Interface mutations in a minibinder designed against phosphoglycerate mutase

The target is phosphoglycerate mutase from Candidatus Firestonebacteria: MNYYLFRHGESEANKARCFANYKITPSLTETGKKQAESMHLVMKDLAIERVYVSPYKRARETAAIIFQDRELYIEDNLKEIYVGELDGKSEIDPANWKKYINVVDAWEKGDNSARFEGGESNEEVKARIEKVLARANKECKESAAFVAHSDIFRSFFWLFCENHGKMIQDNYMDKCRVTVVSRETGSSIYRIEAFNATNL

The starting design is a minibinder of 74 residues: PRLSDADRALARRVLAERGLADDAEAFFADIDEAIRIKDARGEPMSLIGDKDELDEDDIRELIEFFLSYRRYRR

Predicted complex (target, then binder):
């Protein structure tokens, strides 16, 4: 089965350089809409059985452009990693960034119990991802698309993809890029086939 | 709230030590942009706004921040 992972297009929070969970509800910028339109041209003729979308406005707007006239399946477990006290704060502040990167670096090294203050641990993120995969693997046979966020996809790569260190150095997707992952039927092991692509 | 000429000279030396001398102007542009965005929001950057002069440790911390940020915000 093939899994097509899409980071949402540029949002107003990306432009303002802010963490965005619940305190702000950013829309796509005009650049973000154009990014999604370009990816639509790539995806329009591919056979995708279902499109799962993060409940966040920026992800829903991106999916509506890439997968025009397709039924979209809202999946609450695809929302961005909850950064707790950092929510709504500036990313371009050295103190805020240090708090963010200390958690992310711990997760990369396998300390999945590390957590954002007032937010999630990677163990909690893993449990959410398992629910997304269980739903998609039950409902689809050949292919599914997922429109969501950079941090949750990075945790998916670290936790489930056998080749994350060989295919991707930083495991971080750009706006409105696609990553292709495959799994053998019945396996719990996922493999990255293409990372952060502009075309397929 | 800007890097002084002395701060920039120290930052150039620190970048050169790391083999990044050619990146100095891009680094200063990133700092200037971050200060501009933060000022427009009424939010001073931590580290820069707390001191009259930056020491070498302050400059190293800013460099590490922007190198880390670039890696995850390409």
């Amino acid at each position: 089965m093939n899994y097509y992972l899409f980071r949402h297009g540029e949002s107003e929070a990306n432009k303002a350089r802010c963490f965005a969970n619940y305190k702000i509800t950013p829309s796509l910028t005009e650049t973000g809409k154009k990014q999604a339109e370009s990816m639509h041209l790539v995806m329009k003729d591919l056979a995708i059985e279902r499109v799962y979308v993060s409940p966040y406005k920026r992800a829903r707007e991106t999916a509506a452009i890439i997968f025009q006239d397709r039924e979209l399946y809202i999946e609450d477990n695809l929302k961005e990693i909850y950064v707790g006290e950092l929510d709504g704060k500036s990313e371009i502040d050295p103190a805020n960034w240090k708090k963010y990167i200390n958690v992310v670096d711990a997760w990369e090294k396998g300390d999945n119990s590390a957590r954002f203050e007032g937010g999630e641990s990677n163990e909690e993120v893993k449990a959410r991802i398992e629910k997304v995969l269980a739903r998609a693997n039950k409902e689809c046979k050949e292919s599914a698309a997922f429109v969501a966020h950079s941090d949750i996809f990075r945790s998916f790569f670290w936790l489930f993809c056998e080749n994350h260190g060989k295919m991707i150095q930083d495991n971080y997707m750009d706006k409105c890029r696609v990553t292709v992952v495959s799994r053998e039927t019945g396996s719990s092991i996922y493999r990255i086939e293409a990372f952060n692509a502009t075309n397929l | 709230p800007r890097l002084s000429d002395a701060d920039r000279a120290l930052a150039r030396r620190v970048l050169a030590e790391r083999g990044l001398a050619d990146d100095a102007e891009a680094f200063f542009a990133d700092i200037d942009e971050a200060i501009r965005i933060k000022d427009a929001r009424g939010e001073p950057m931590s580290l820069i706004g707390d001191k009259d002069e930056l020491d070498e440790d302050d400059i190293r911390e800013l460099i590490e921040f922007f190198l880390s940020y670039r890696r995850y915000r390409r």

All structures and mutational effects described here come from comparing computed models of the complex, and none has been measured.

The first mutant carries p.Tyr69Leu in the binder's third helix, and its predicted affinity is essentially unchanged. Tyrosine lies against target Arg17, Glu91, Ile92 and Trp97 and hydrogen-bonds to Glu91, whereas leucine reaches only Trp97. The contacts do not explain why this loss is tolerated. The starting sequence remains the working design.

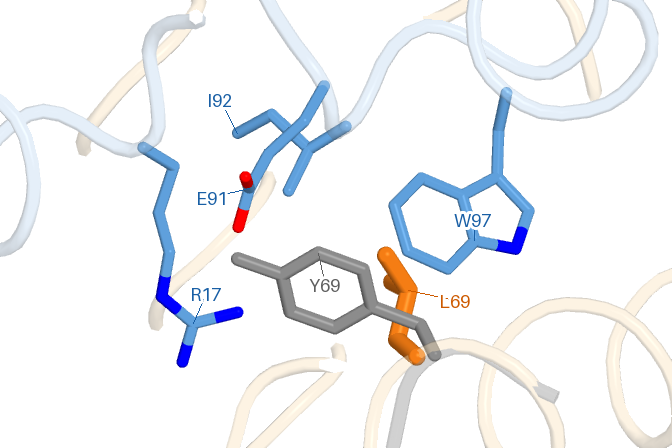
The p.Tyr69Leu site, with the old side chain in gray, the new one in orange, and target Arg17, Glu91, Ile92 and Trp97 in blue. In every panel, a dashed line is a polar contact in that particular model; the discussion ignores those that don't recur across predictions.

Combining p.Ile37Val in the second helix with p.Arg71Gln in the third also makes little difference in silico. The smaller valine touches target Ala16 instead of Ile92, and glutamine gives up the arginine's contact with target Asp170. Neither original contact appears essential here, and neither mutation is kept.

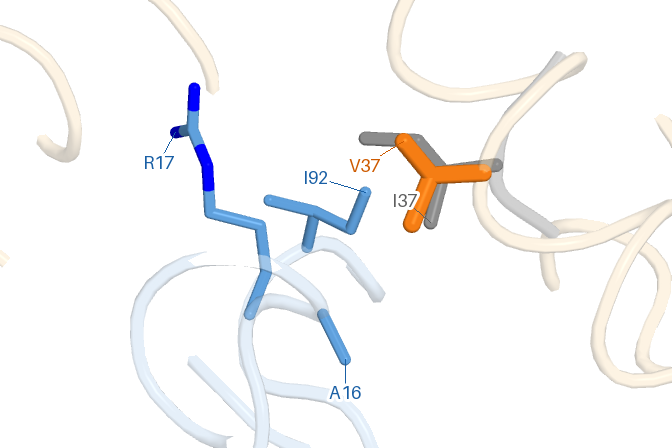
Mutation p.Ile37Val beside target Ala16, Arg17 and Ile92.

With p.Arg41Ser in the second helix and p.Gly49Ser in the following loop, the modelled interface holds steady. Serine cannot reproduce the long arginine's hydrogen bond to the backbone of target Ala16, which suggests that this bond is dispensable. Position 49 has no lasting target contact in either form. Both mutations are set aside.

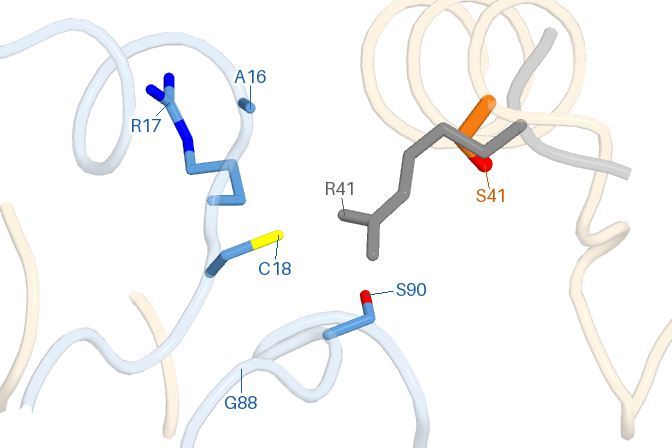
Mutation p.Arg41Ser near target Ala16, Cys18 and Ser90.

The p.Tyr69Phe mutant underperforms the working design in silico. The ring keeps its neighbours but loses the hydrogen bond to target Glu91, and binder Tyr72 parts from target Tyr172. Since leucine also lacks that bond, its loss is an incomplete explanation; a bulky ring may be unfavorable beside the carboxylate unless it brings a hydroxyl.

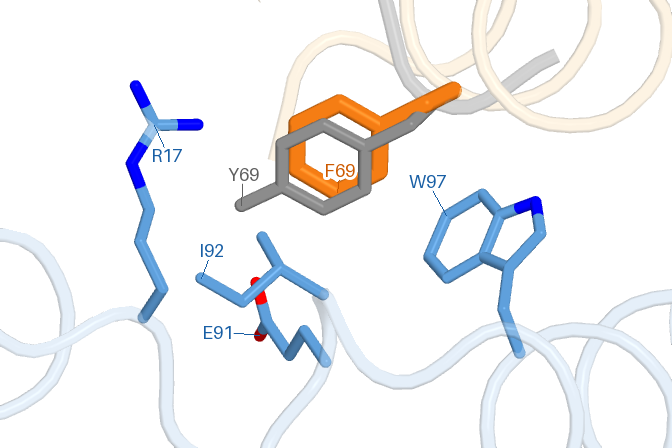
Mutation p.Tyr69Phe among target Arg17, Glu91, Ile92 and Trp97.

Pairing the loop mutation p.Met45His with p.Arg71Phe leaves predicted affinity about level. Histidine retains methionine's contact with target Pro94, adds Asp93 and hydrogen-bonds to the Ile92 backbone. Phenylalanine lies on target Met167, Ile168 and Gln169 in place of Asp170. Binder Lys38 meanwhile loses target Ile92 and Asp93, so gains and losses may cancel. The pair is not retained.

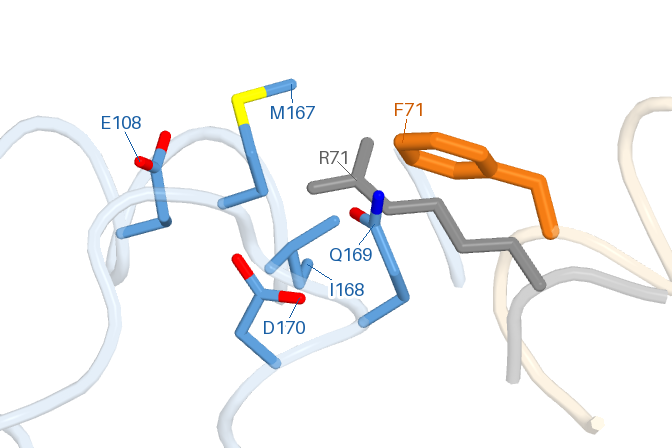
Mutation p.Arg71Phe with target Met167, Ile168, Gln169 and Asp170.

When p.Lys38Leu in the second helix accompanies p.Arg71Asn, predicted affinity increases. Leucine gives up the lysine's salt bridge to target Asp93 but rests against both Ile92 and Asp93, while asparagine only grazes target Asp170. Binder Glu61 gains a salt bridge to target Lys98. Nonpolar cover for target Ile92 may be worth more than the original charge pair. This mutant becomes the working design.

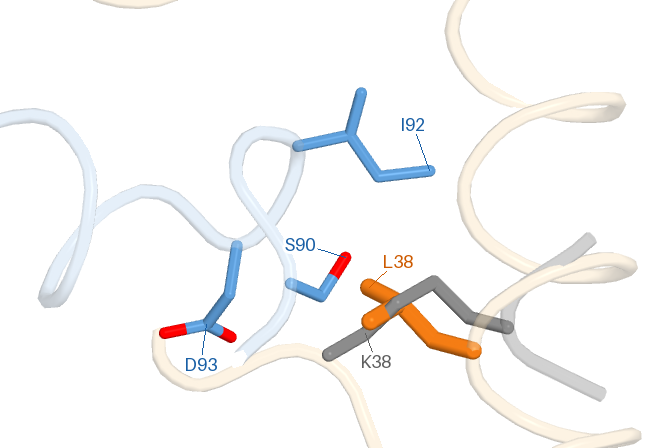
Mutation p.Lys38Leu beside target Ser90, Ile92 and Asp93.

The reversion p.Asn71Arg outperforms that design in silico and is adopted. Arginine merely brushes target Gln169, so the benefit may be indirect: binder Arg73 leaves target Glu91 and Trp97, hydrogen-bonds to Arg7 and the Tyr172 backbone, and meets Asp174. The working design now differs from the start only by p.Lys38Leu, which isolates that mutation as favorable.

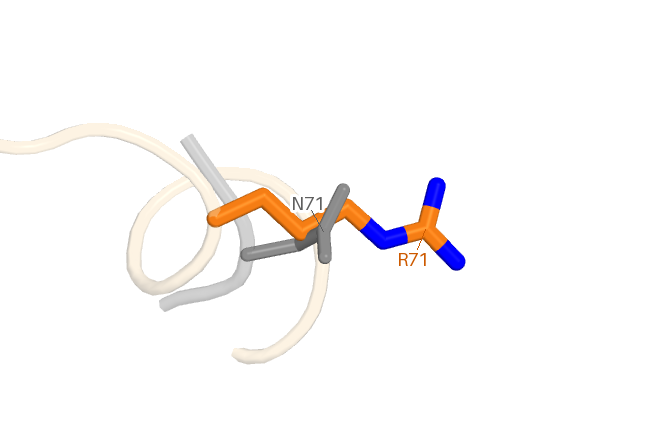
Mutation p.Asn71Arg, with no target residue near enough to be drawn.

With p.Met45Phe, the modelled interface deteriorates. Both side chains touch target Pro94, but binder Leu38 loses target Asp93 and binder Ser46 loses its hydrogen bond to the backbone of target Ala95. A rigid ring may seat this loop less well than the flexible methionine, which is retained.

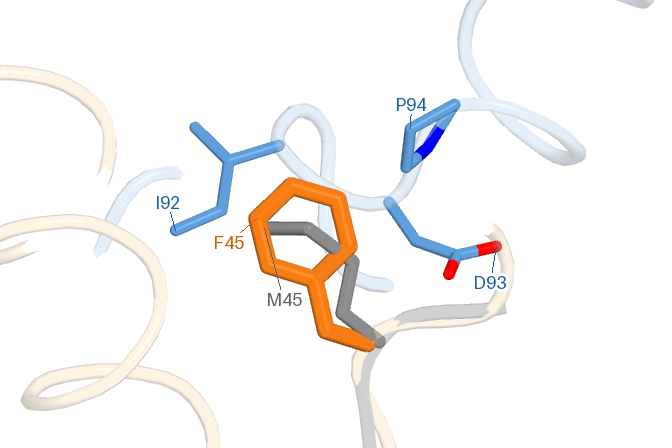
Mutation p.Met45Phe next to target Ile92, Asp93 and Pro94.

In the same loop, p.Leu47Gln decreases predicted affinity. Glutamine still meets target Pro94, as leucine does, yet the adjacent binder Ser46 loses backbone-mediated hydrogen bonds with target Asp93 and Ala95. Leucine, which stays, plausibly suits the nonpolar proline ring and helps hold its neighbour in position.

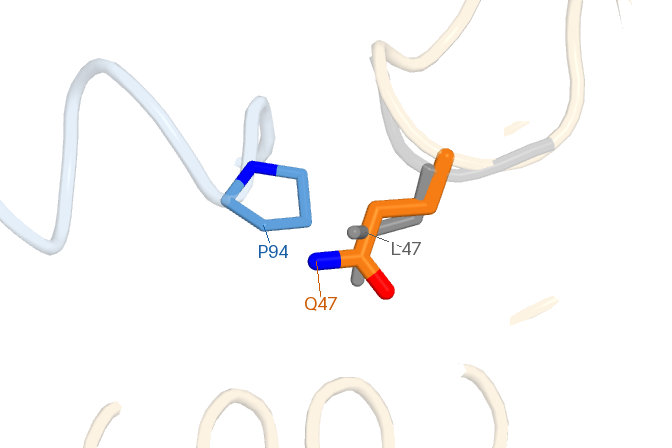
Mutation p.Leu47Gln and target Pro94.

A mutant bearing p.Pro1Met at the amino terminus and p.Phe65Met in the third helix roughly matches the working design in silico. Residue 1 forms no persistent contact either way. Met65 covers target Ile92, Pro94 and Trp97 as phenylalanine does, suggesting that this hydrophobic patch does not require an aromatic partner. The working design is unchanged.

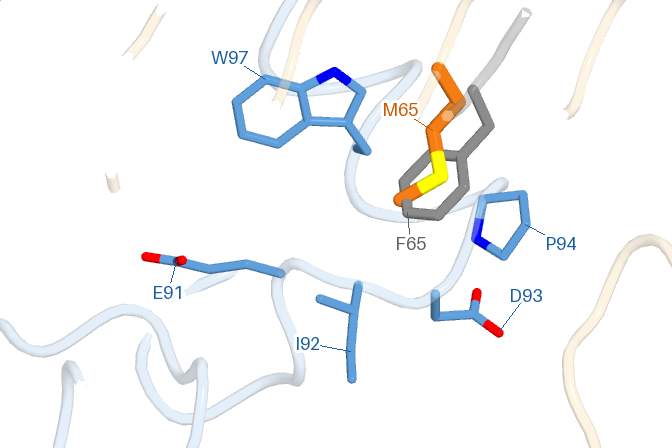
Mutation p.Phe65Met facing target Ile92, Pro94 and Trp97.

Introducing p.Ile37His has no appreciable effect on predicted affinity. Histidine takes over the isoleucine's contact with target Ile92, while binder Arg73 shifts from target Arg7 and Tyr172 back to Glu91 and Trp97. Together with the earlier valine, this points to a permissive position, and isoleucine is left in place.

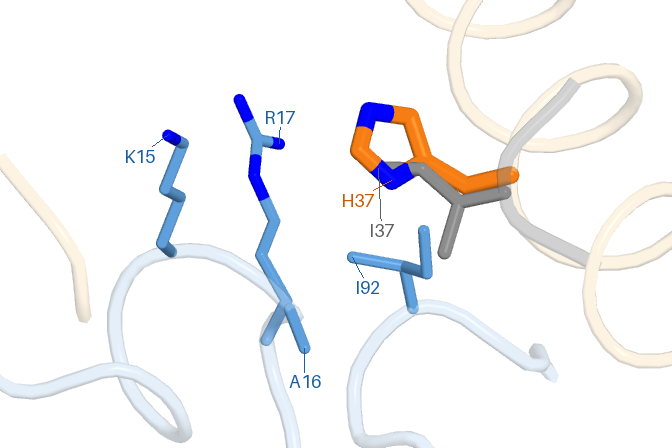
Mutation p.Ile37His near target Lys15, Ala16, Arg17 and Ile92.

The combination of p.Met45Leu and p.Phe65Leu underperforms in silico and is dropped. Leu45 preserves the contact with target Pro94. Leu65 keeps target Pro94 and Trp97 but exchanges Ile92 for Lys98. Poorer cover of Ile92 is a plausible cause, although the two mutations cannot be separated.

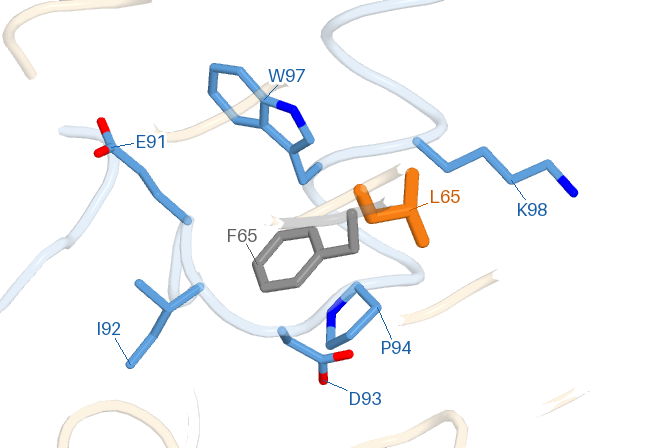
Mutation p.Phe65Leu with target Ile92, Pro94, Trp97 and Lys98.

For p.Leu38Val together with p.Ser68Thr in the third helix, predicted affinity decreases sharply. The shorter valine touches target Ile92 but no longer Asp93. Threonine keeps the serine's hydrogen bond to target Trp97 and adds contact with Ile101, yet binder Tyr72 and Arg73 both lose contacts with target Tyr172. Both new residues are beta-branched, which helices generally accommodate poorly, so either could be responsible. Neither is kept.

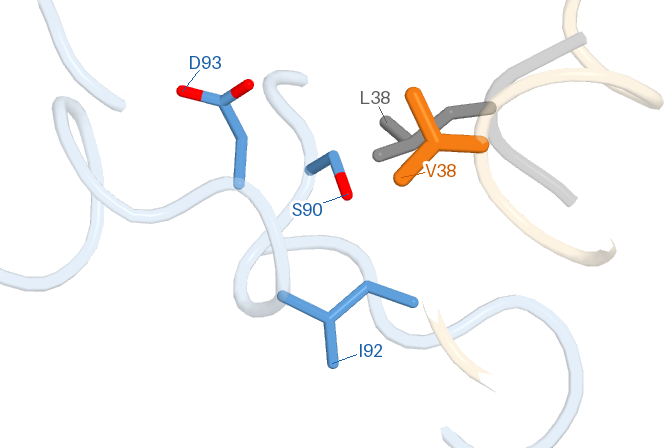
Mutation p.Leu38Val beside target Ser90, Ile92 and Asp93.

Under p.Arg41Leu and p.Arg71Phe, the modelled interface deteriorates, and the pair is discarded. Of the arginine's glancing contacts with target Cys18, Gly88 and Ser90, Leu41 keeps only the last. Phe71 settles on target Asp170, and binder Arg74 loses its hold on target Tyr172. Both arginines were replaced without penalty in mutants of the starting design, so the cost may depend on context.

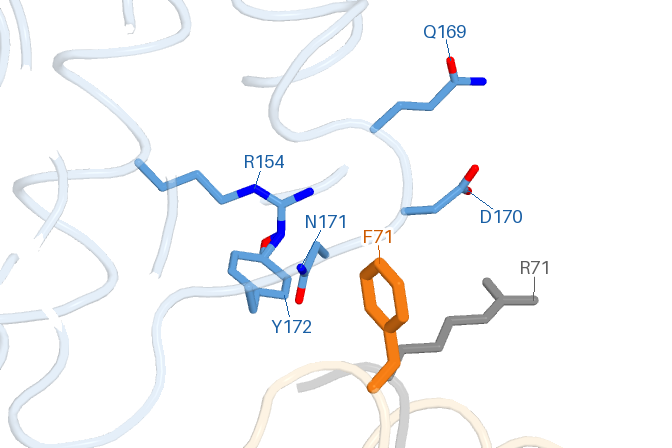
Mutation p.Arg71Phe near target Gln169, Asp170 and Tyr172.

The mutant with p.Ser46Asp and p.Arg71Lys underperforms the working design in silico. Ser46 hydrogen-bonds to target Asp93 and the Ala95 backbone; aspartate loses these bonds and sets a negative charge beside Asp93. Binder Leu47 also leaves target Pro94, while Lys71 touches target Asp170. Repulsion at the loop is a reasonable inference, though a contribution from lysine cannot be excluded.

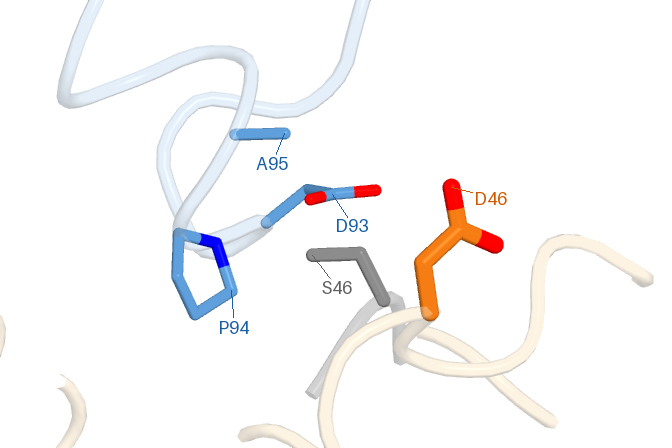
Mutation p.Ser46Asp alongside target Asp93, Pro94 and Ala95.

When p.Phe65Gln is joined by p.Ser68Met, the modelled interface deteriorates markedly. The polar glutamine stays on target Pro94 but abandons Ile92 and Trp97 for Lys98. Methionine trades the serine's hydrogen bond to target Trp97 for contact with Ile101. Both positions thus release the same tryptophan, which may explain the size of the effect. The working design stands.

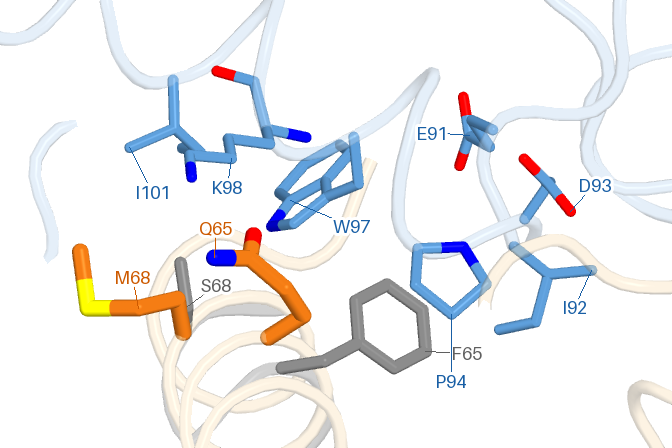
Mutations p.Phe65Gln and p.Ser68Met with target Ile92, Pro94, Trp97, Lys98 and Ile101.

With p.Asp30Phe in the second helix and p.Phe65Met, predicted affinity increases. Asp30 has no stable partner on the target, whereas phenylalanine reaches Ile92, and Met65 again spans target Ile92, Pro94 and Trp97. Binder Ile37 moves from target Ile92 to Arg17, and binder Leu62 meets target Pro94. Because p.Phe65Met was neutral alongside p.Pro1Met, the new ring is the likelier source of the gain, although it is never tested alone. Both mutations are kept.

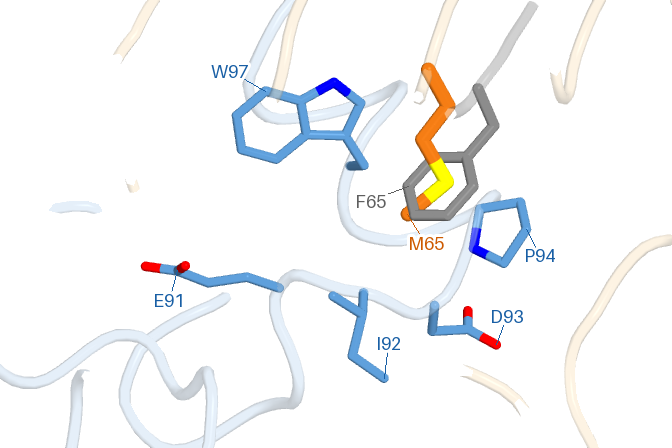
Mutation p.Phe65Met among target Glu91, Ile92, Asp93, Pro94 and Trp97.

The best design carries p.Asp30Phe, p.Lys38Leu and p.Phe65Met, has a confidently predicted interface, and far outperforms the start in silico: PRLSDADRALARRVLAERGLADDAEAFFAFIDEAIRILDARGEPMSLIGDKDELDEDDIRELIEMFLSYRRYRR

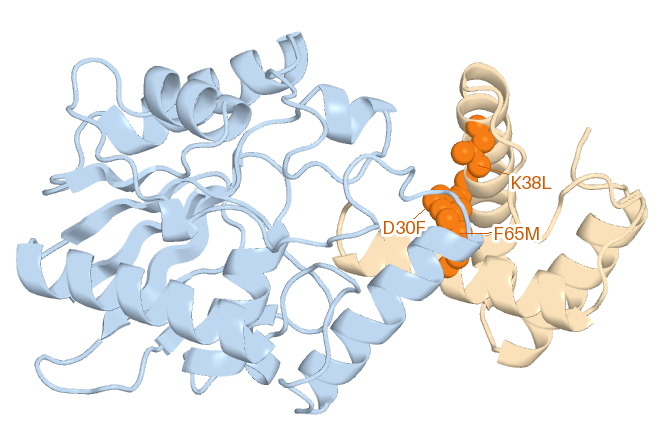
The final complex, with the target in pale blue, the binder in pale orange and the side chains that differ from the start as orange spheres.

The predictions favor a binder that surrounds target Ile92, Pro94 and Trp97 with nonpolar side chains. Binder Phe30, Ala34 and Leu38 gather around the isoleucine, binder Met45, Leu47 and Leu62 cover the proline, and methionine or phenylalanine at position 65 bridges all three target residues. Small hydrogen-bonding residues complete this core, with binder Ser46 addressing target Asp93 and Ala95, and binder Ser68 addressing target Trp97.

At the edge of the core, binder Tyr69 bonds to target Glu91, binder Tyr72 lies across target Trp97, Ile101 and Tyr172, and binder Arg71, Arg73 and Arg74 pair with acidic target residues in the final model. Arginine is preferred to asparagine at position 71, whereas position 37 accepts varied side chains. Single mutations argue against phenylalanine at binder positions 45 and 69 and glutamine at 47. Paired mutations argue, less directly, against a negative charge at 46, a shorter branched residue at 38, added bulk at 68, and side chains at 65 that no longer reach target Ile92.